Target, cytochrome c: MTRPDPSLRQTLAGLLLPLLAAGFCPAAQAAEDTQTQRGRELFTAKAAPPCATCHTLAAAGSSGEIGPVLDELKPDAARVRRVLQSGLGVMPSYAGKLDAADIEALAQFVSRSAGAVKP

Starting minibinder, 77 residues: GLSREQREELKEIIIEILKQQIKNFKTVLKQAKQQYERNKGDGGKGREAKRELERVKKIAARFVKKRKAAIKAVKAA

Predicted structure:
């Protein structure tokens, strides 16, 4: 009679899974600072409307076609900040919706992610 | 592989994302209409706001239609 021992297989799997998970934690997740994380959140979901609805920015995974493609425009932080504050055409002003730190987080996220020469 | 329960949960997540995208496009349309209302009768700004509103209507209609079709396809899968 061959008796398979499922507890031995589960014991080995239990020991190996924690070690593998600990060994494969990507350092890139720990490297993103709070301002960049906030800018990404605002761009993708938390701004009303989210920037990603209208804008294409590869780093955010967005493909909006209503506004300019930010990867092509490569706006610097000052331009992003100005447009967020005043609005432009059908793009609304965010001045009454986002505080200065949020506007700065978006300006930095967009300018750096789009590849602006001077963020 | 994915269990039956995990596949159904993923379908629900995808549908919620698509529904939120539809809501976002509707918000964009509402704000474009408000921008037109603020600028109509302001000469060049009014004409520019009207052109932009019509462009936004066309783009949003196409994207909402695609998202509704995607929701239907996910539910059928």
């Amino acid at each position: 009679m061959t008796r398979p021992d499922p507890s031995l297989r589960q014991t080995l799997a239990g020991l190996l899974l924690p070690l593998l998970a600990a060994g494969f934690c990507p350092a890139a997740q720990a490297a993103e600072d709070t301002q960049t994380q906030r800018g990404r959140e605002l761009f993708t979901a938390k701004a009303a409307p989210p920037c990603a609805t209208c804008h294409t920015l590869a780093a955010a995974g967005s493909s909006g076609e209503i506004g300019p493609v930010l990867d092509e425009l490569k706006p610097d932080a000052a331009r992003v900040r100005r447009v967020l504050q005043s609005g432009l055409g059908v793009m609304p002003s965010y001045a009454g919706k986002l505080d200065a730190a949020d506007i700065e987080a978006l300006a930095q996220f967009v300018s750096r992610s789009a590849g602006a020469v001077k963020p | 592989g994915l269990s039956r329960e995990q596949r159904e949960e993923l379908k629900e997540i995808i549908i919620e994302i698509l529904k939120q995208q539809i809501k976002n496009f509707k918000t964009v349309l509402k704000q474009a209409k408000q921008q037109y209302e603020r600028n109509k009768g302001d000469g060049g700004k009014g004409r520019e706001a009207k052109r932009e509103l019509e462009r936004v209507k066309k783009i949003a209609a196409r994207f909402v239609k695609k998202r509704k079709a995607a929701i239907k396809a996910v539910k059928a899968a």

The site on the target comprised the helical residues Thr53 and Cys54 and the loop residues Pro49, Pro50, Ser63, Glu65, Ile66, Gly89, Val90 and Pro92. All structures and outcomes described here were computed, and none was confirmed by experiment.

Each variant was made from, and compared with, the best design up to that point, called the parent sequence. Mutations always refer to the binder. The starting design had no reliably predicted position on the target.

## Variant 1

N24S/Q31F/R55W/R62H vs. the parent sequence: predicted binding was weaker. The mutations put aromatic side chains on helices 1 and 2 of the binder and removed two arginines. Neither design could be placed reliably, so contacts offered no explanation, and the starting design was kept.

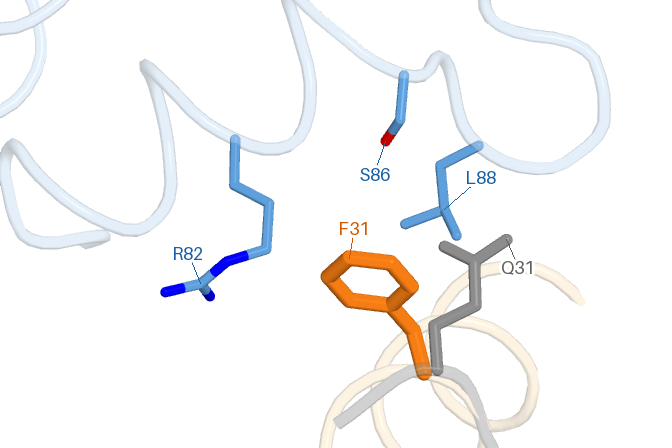
Q31F near target Arg82, Ser86 and Leu88, with the old binder laid onto the new pose (old side chain gray, new one orange, target residues blue). In every panel, a dashed line is a polar contact in that particular model; the description keeps to bonds found in a majority of the models.

## Variant 2

The predicted grip of the Q34K/Q35M variant on the target tightened greatly. The binder now took up a defined position, with Met35 of helix 1 against target Gly89, while binder Lys34 made no lasting contact. A flexible, nonpolar methionine may suit the exposed backbone of a glycine, although neither mutation was tested alone. This variant became the parent sequence.

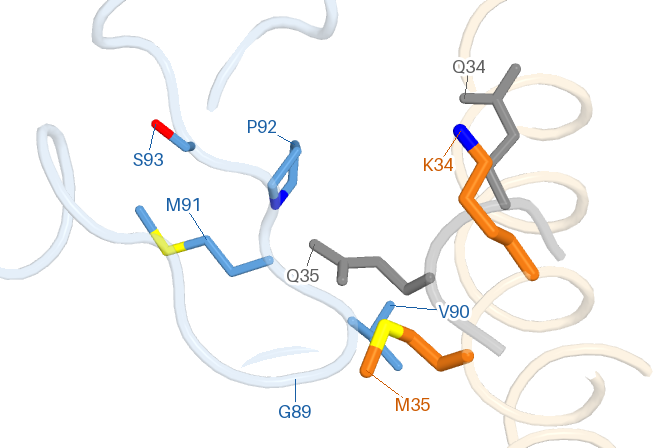
Q34K/Q35M beside the target segment from Gly89 to Ser93.

## Variant 3

With N24Q/F25N/V28W/Q31I, the binder was predicted to bind much more weakly than the parent sequence. Binder Val28 had sat among target Pro49, Thr53, Cys54 and Ile66, flanked by the contacts of positions 24, 25 and 31. Tryptophan may have been too large for that space. The variant had no dependable placement and was discarded.

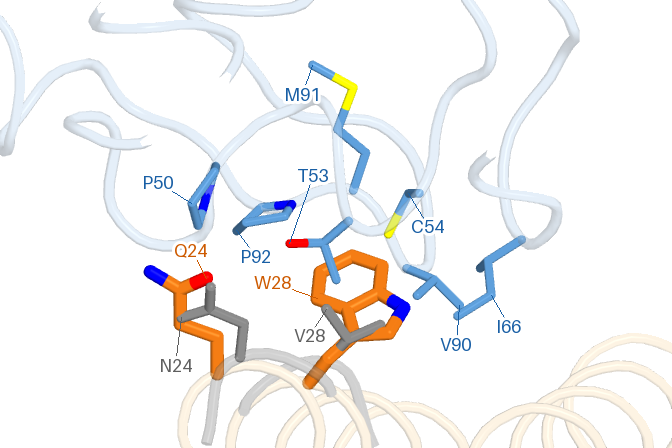
N24Q/V28W laid onto the earlier pose, near target Pro50, Thr53, Cys54 and Ile66.

## Variant 4

N24Y/F25Y vs. the parent sequence: modelled binding was far weaker. Binder Asn24 had rested against target Pro50 and Thr53, and binder Phe25 against the same threonine. Two adjacent tyrosines may have crowded this patch, but the new complex was too uncertain to show it. Neither mutation was kept.

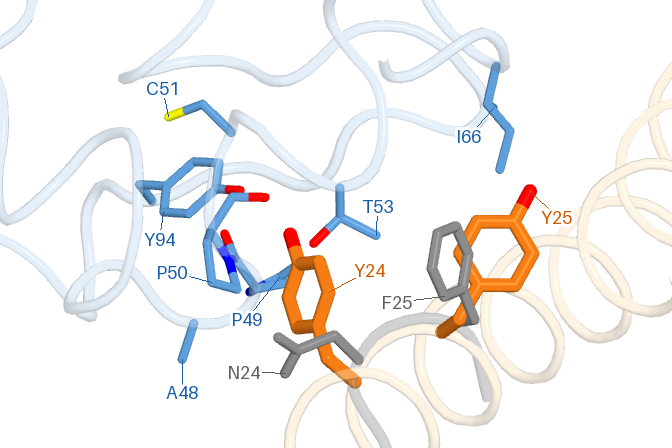
N24Y/F25Y superposed on the earlier pose, near target Pro49, Pro50 and Thr53.

## Variant 5

The computed grip of the R55P/R62M variant loosened sharply. Binder Arg55 had formed a hydrogen bond to the backbone of target Ile66, and binder Arg62 a salt bridge with target Glu65. Neither new side chain could replace those interactions, and proline may also have distorted helix 2. The variant lacked a defined binding mode and was dropped.

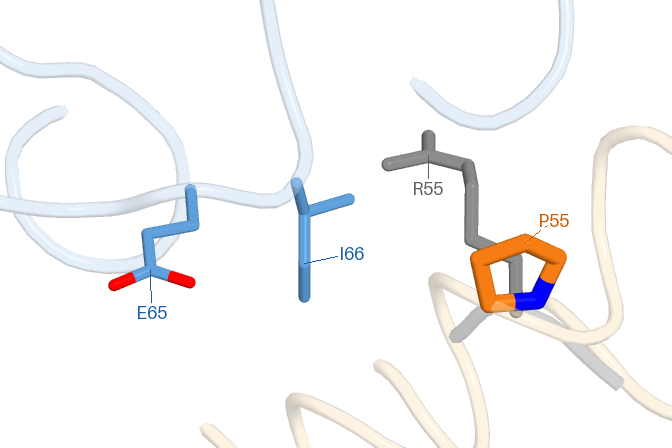
R55P laid onto the earlier pose, with target Glu65 and Ile66.

## Variant 6

N24H/Q31A/M35Y/R62K gave a binder expected to bind more weakly than the parent sequence. Binder His24 and Lys62 preserved the earlier contacts, and Tyr35 reached target Val90 as well as Gly89. However, the short Ala31 no longer met target Val90, and binder Val28 lost target Ile66. These packing losses may have outweighed the gain, and the parent sequence was retained.

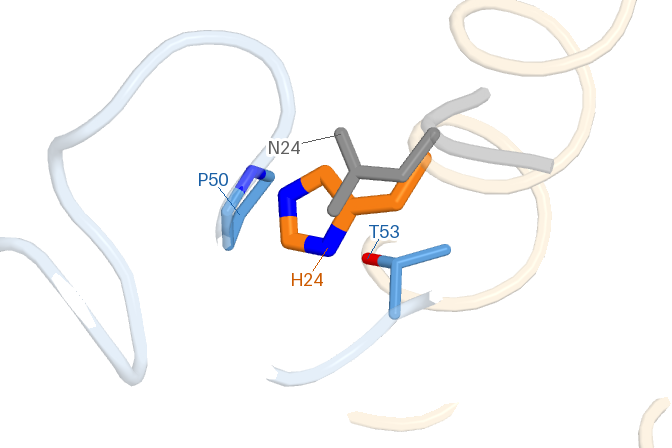
N24H with target Pro50 and Thr53.

## Variant 7

N24S/F25L/R55Y/F63Q vs. the parent sequence: predicted affinity was much lower. Binder Tyr55 and Gln63 both formed hydrogen bonds with target Glu65, but the bond to the target Ile66 backbone disappeared. Binder positions 24, 31 and 32 also lost target Pro50, Pro92 and Val90, respectively. The new bonds apparently could not make up for a poorly seated helix 1, and the variant was set aside.

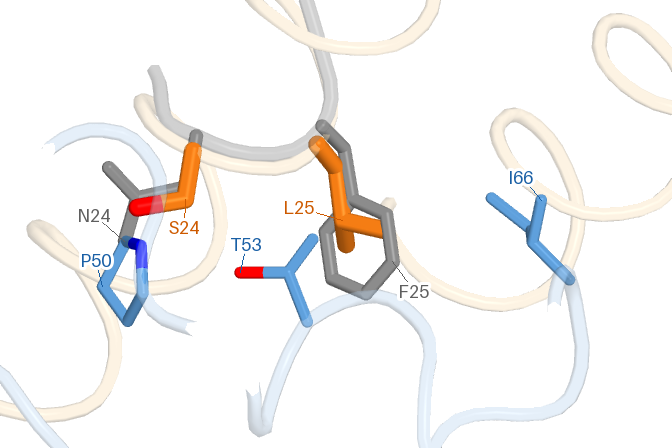
N24S/F25L near target Pro50, Thr53 and Ile66.

## Variant 8

The modelled grip of the Q31L/F63K variant tightened. Binder Leu31 lay against target Pro49 and Pro92, whereas glutamine had met Val90 and Pro92. Binder Lys63 stayed against target Glu65 and added a salt bridge that phenylalanine could not make. Elsewhere, binder Met35 gained target Val90, and binder Arg38 formed a hydrogen bond to the target Gly89 backbone. Nonpolar packing on the proline rings and charge pairing may both have helped. Both mutations were carried forward.

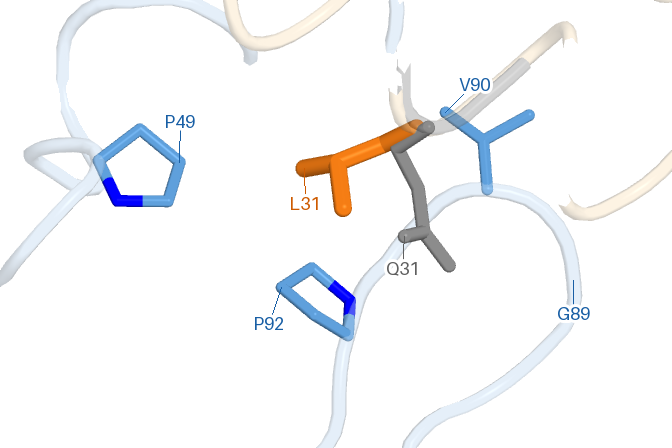
Q31L with target Pro49, Gly89, Val90 and Pro92.

## Variant 9

The N24I/R55I binder was predicted to bind far more weakly than the parent sequence. Isoleucine could not supply the hydrogen bond from binder Arg55 to target Ile66, and its branched shape may have fitted target Pro50 and Thr53 less well than asparagine. No reliable complex emerged, and the variant was rejected.

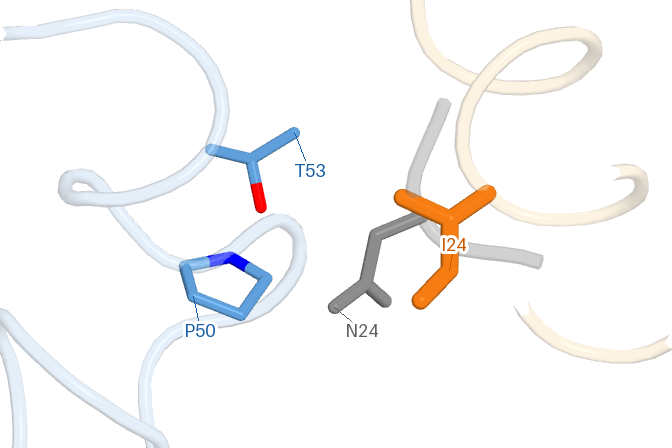
N24I beside target Pro50 and Thr53.

## Variant 10

N24V/A32L/I59F/K63N vs. the parent sequence: computed binding was much weaker. Binder Ala32 had lain against target Val90, and binder Ile59 against target Glu65 and Ile66, so larger residues may have pushed the surfaces apart. K63N also removed a positive partner for that glutamate. The binder's placement became uncertain, and nothing was carried forward.

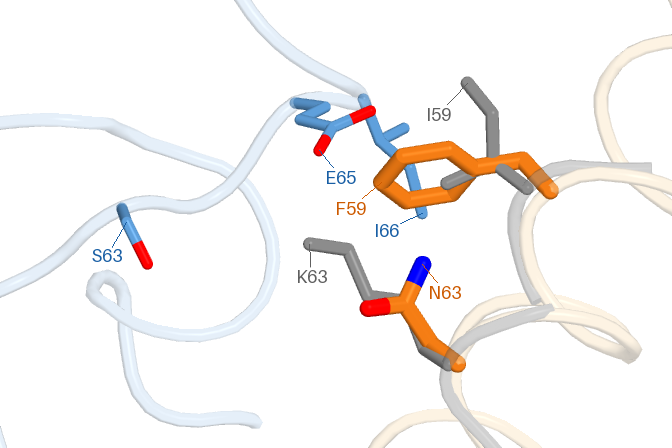
I59F/K63N laid onto the earlier pose, near target Ser63, Glu65 and Ile66.

## Variant 11

The predicted grip of the E52V/I59N variant loosened markedly. Binder Asn59 made no stable contact where isoleucine had covered target Glu65 and Ile66, and position 52 moved from target Val90 to Glu65. Binder Val28, Ala32 and Arg38 lost contacts too, suggesting that the whole binder had shifted. The variant was discarded.

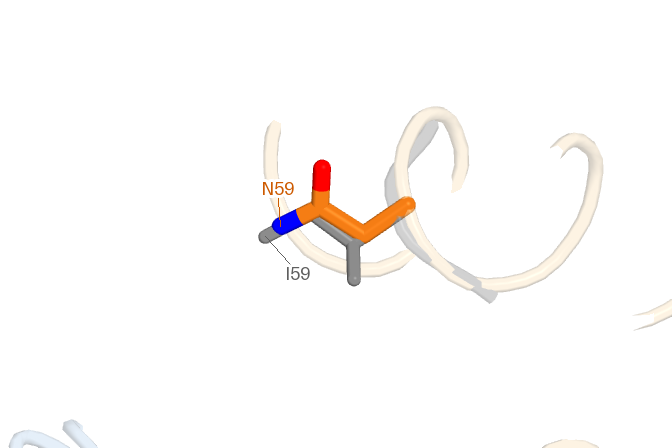
I59N with the old binder laid onto the new pose and no target residue close enough to be drawn.

## Variant 12

With N24M/F25V, the binder was expected to bind much more weakly than the parent sequence. Both replaced residues had touched target Thr53, and binder Asn24 had also met target Pro50. Losing a small polar group beside the threonine may have mattered, but no trustworthy arrangement was available to check this. The parent sequence stood.

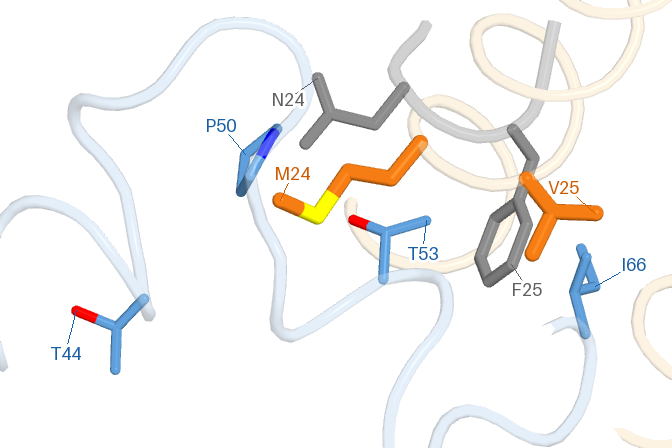
N24M/F25V near target Thr44, Pro50, Thr53 and Ile66.

## Variant 13

F25N/L31F vs. the parent sequence: predicted binding was weaker. Binder Phe31 still met target Pro49 and Pro92, but Asn25 only grazed target Thr53, and binder Met35 lost target Val90. Thinner nonpolar packing along helix 1 was a plausible cause. The mutations were not kept.

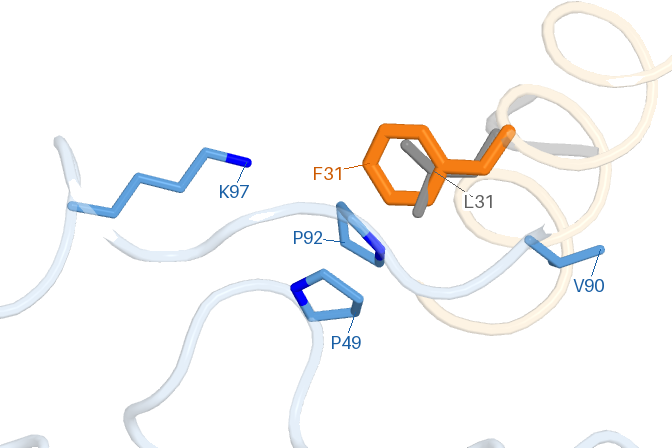
L31F with target Pro49, Val90, Pro92 and Lys97.

## Variant 14

The modelled grip of the V28S/M35L/R55V/R62E variant loosened greatly. Serine replaced the valine that had nestled among target Pro49, Cys54 and Ile66, and R55V removed the side chain that bonded to the target backbone. R62E reversed the charge facing target Glu65, probably causing repulsion. Any of these could have contributed, and the variant, which found no settled position, was dropped.

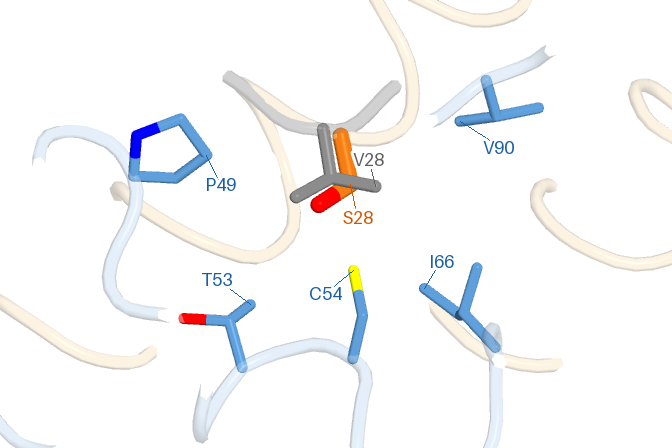
V28S superposed on the earlier pose, among target Pro49, Thr53, Cys54 and Ile66.

## Variant 15

F25L/K30G/M35Y/K66E gave a binder predicted to bind more strongly than the parent sequence. Binder Leu25 kept target Thr53, and Tyr35 kept target Gly89 and Val90. Binder positions 30 and 66 had no lasting contact before or after, while binder Arg38 lost its hydrogen bond and Glu52 drew back from target Val90. The contacts therefore did not explain the gain. All four mutations entered the parent sequence.

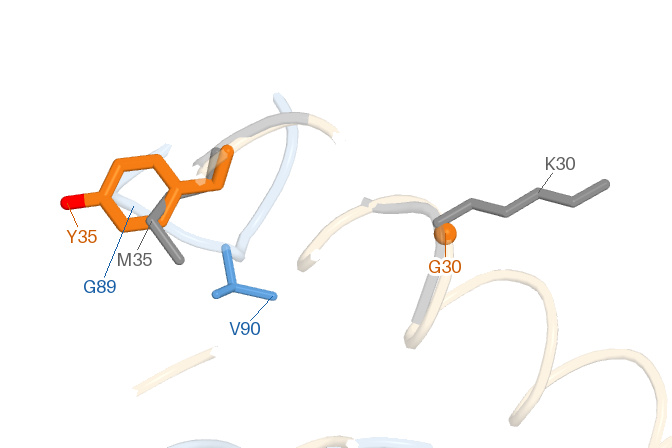
K30G/M35Y with target Gly89 and Val90.

## Variant 16

Y35H/V56E vs. the parent sequence: computed affinity was far lower. Binder Val56 had rested on target Ile66, a nonpolar neighbor likely to tolerate a charged glutamate poorly. Histidine also offered target Gly89 and Val90 a smaller, more polar ring. The variant could not be placed with confidence and was rejected.

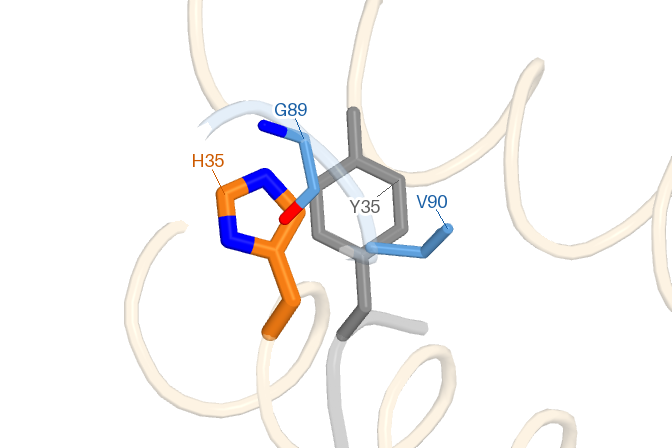
Y35H beside target Gly89 and Val90.

## Variant 17

The predicted grip of the L31Y/Y35E/E52A/K63H variant loosened. Binder Tyr31 gained target Val90, but Glu35 and Ala52 did not reach it, and His63 touched target Glu65 without a salt bridge. Binder Val28 lost target Pro49 and Thr53, although Asn24 picked up the proline. The missing charge pair and altered packing may both have counted. The parent sequence was retained.

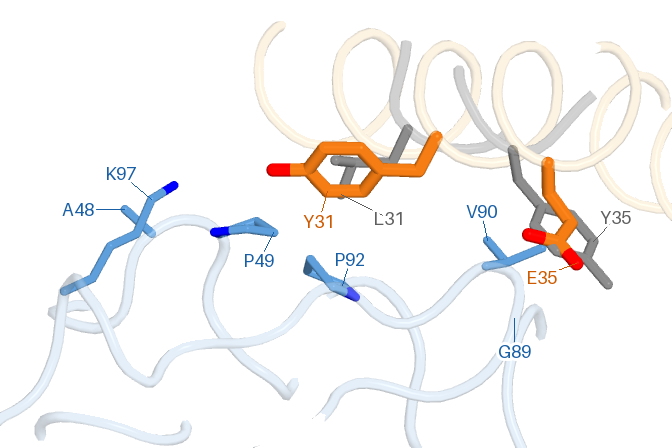
L31Y/Y35E near target Pro49, Gly89, Val90 and Pro92.

## Variant 18

The L25R/L31I/E52D/R55L binder was modelled as binding much more weakly than the parent sequence. Binder Arg25 gained a hydrogen bond to the target Thr53 backbone, and Asp52 met target Val90. Against that, binder Leu55 merely brushed target Ile66 with no hydrogen bond, Ile31 lost target Pro92, and binder Val28, Ala32 and Tyr35 all lost packing. The losses seemed to dominate, and the variant was set aside.

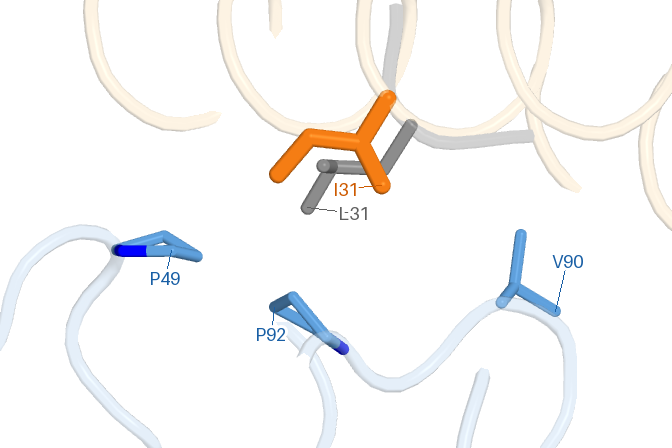
L31I with target Pro49, Val90 and Pro92.

## Variant 19

L25R/Y35F/R55T/I59V vs. the parent sequence: predicted binding was far weaker. Threonine was probably too short to replace the hydrogen bond from binder Arg55 to target Ile66, and valine offered less surface to target Glu65 and Ile66. With no reliable complex, the roles of L25R and Y35F remained unclear. The variant was not kept.

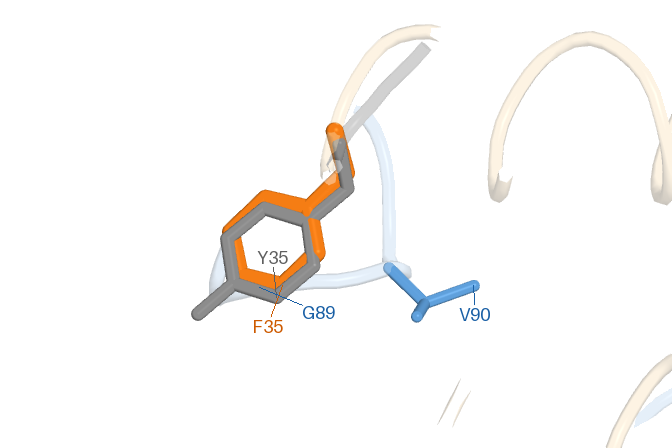
Y35F laid onto the earlier pose, beside target Gly89 and Val90.

## The best design

Variant 15 was the best overall. It differed from the start by F25L/K30G/Q31L/Q34K/Q35Y/F63K/K66E, had a confidently modelled interface and was predicted to bind far more strongly.

Final sequence: GLSREQREELKEIIIEILKQQIKNLKTVLGLAKKYYERNKGDGGKGREAKRELERVKKIAARKVKERKAAIKAVKAA

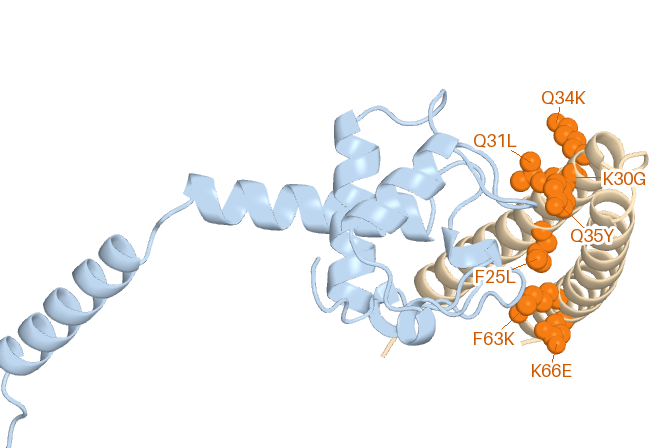
The final complex, with the target pale blue, the binder pale orange and the side chains that differ from the start as orange spheres.

## What the predictions favored

On helix 1 of the binder, the predictions favored mostly nonpolar side chains sized to fit. These were a compact Val28 among target Pro49, Thr53, Cys54 and Ile66, Leu31 against target Pro49 and Pro92, a small Ala32 against target Val90, and methionine or tyrosine at position 35 over target Gly89 and Val90. Beside target Thr53, they favored a small polar Asn24 and leucine or phenylalanine at position 25.

On helix 2, they favored aliphatic Val56 and Ile59 around target Ile66, a long hydrogen bond donor, Arg55, reaching that residue's backbone, and positively charged Arg62 and Lys63 paired with target Glu65.

Every variant that replaced binder Asn24, Val28, Arg55, Ile59 or Arg62 was predicted to bind more weakly. The predictions also argued against bulk at binder positions 28, 32 and 59, polar residues facing target Ile66 at 28, 56 and 59, proline within helix 2, and loss of positive charge opposite target Glu65. Because mutations were always made together, each of these single-position preferences remained an inference.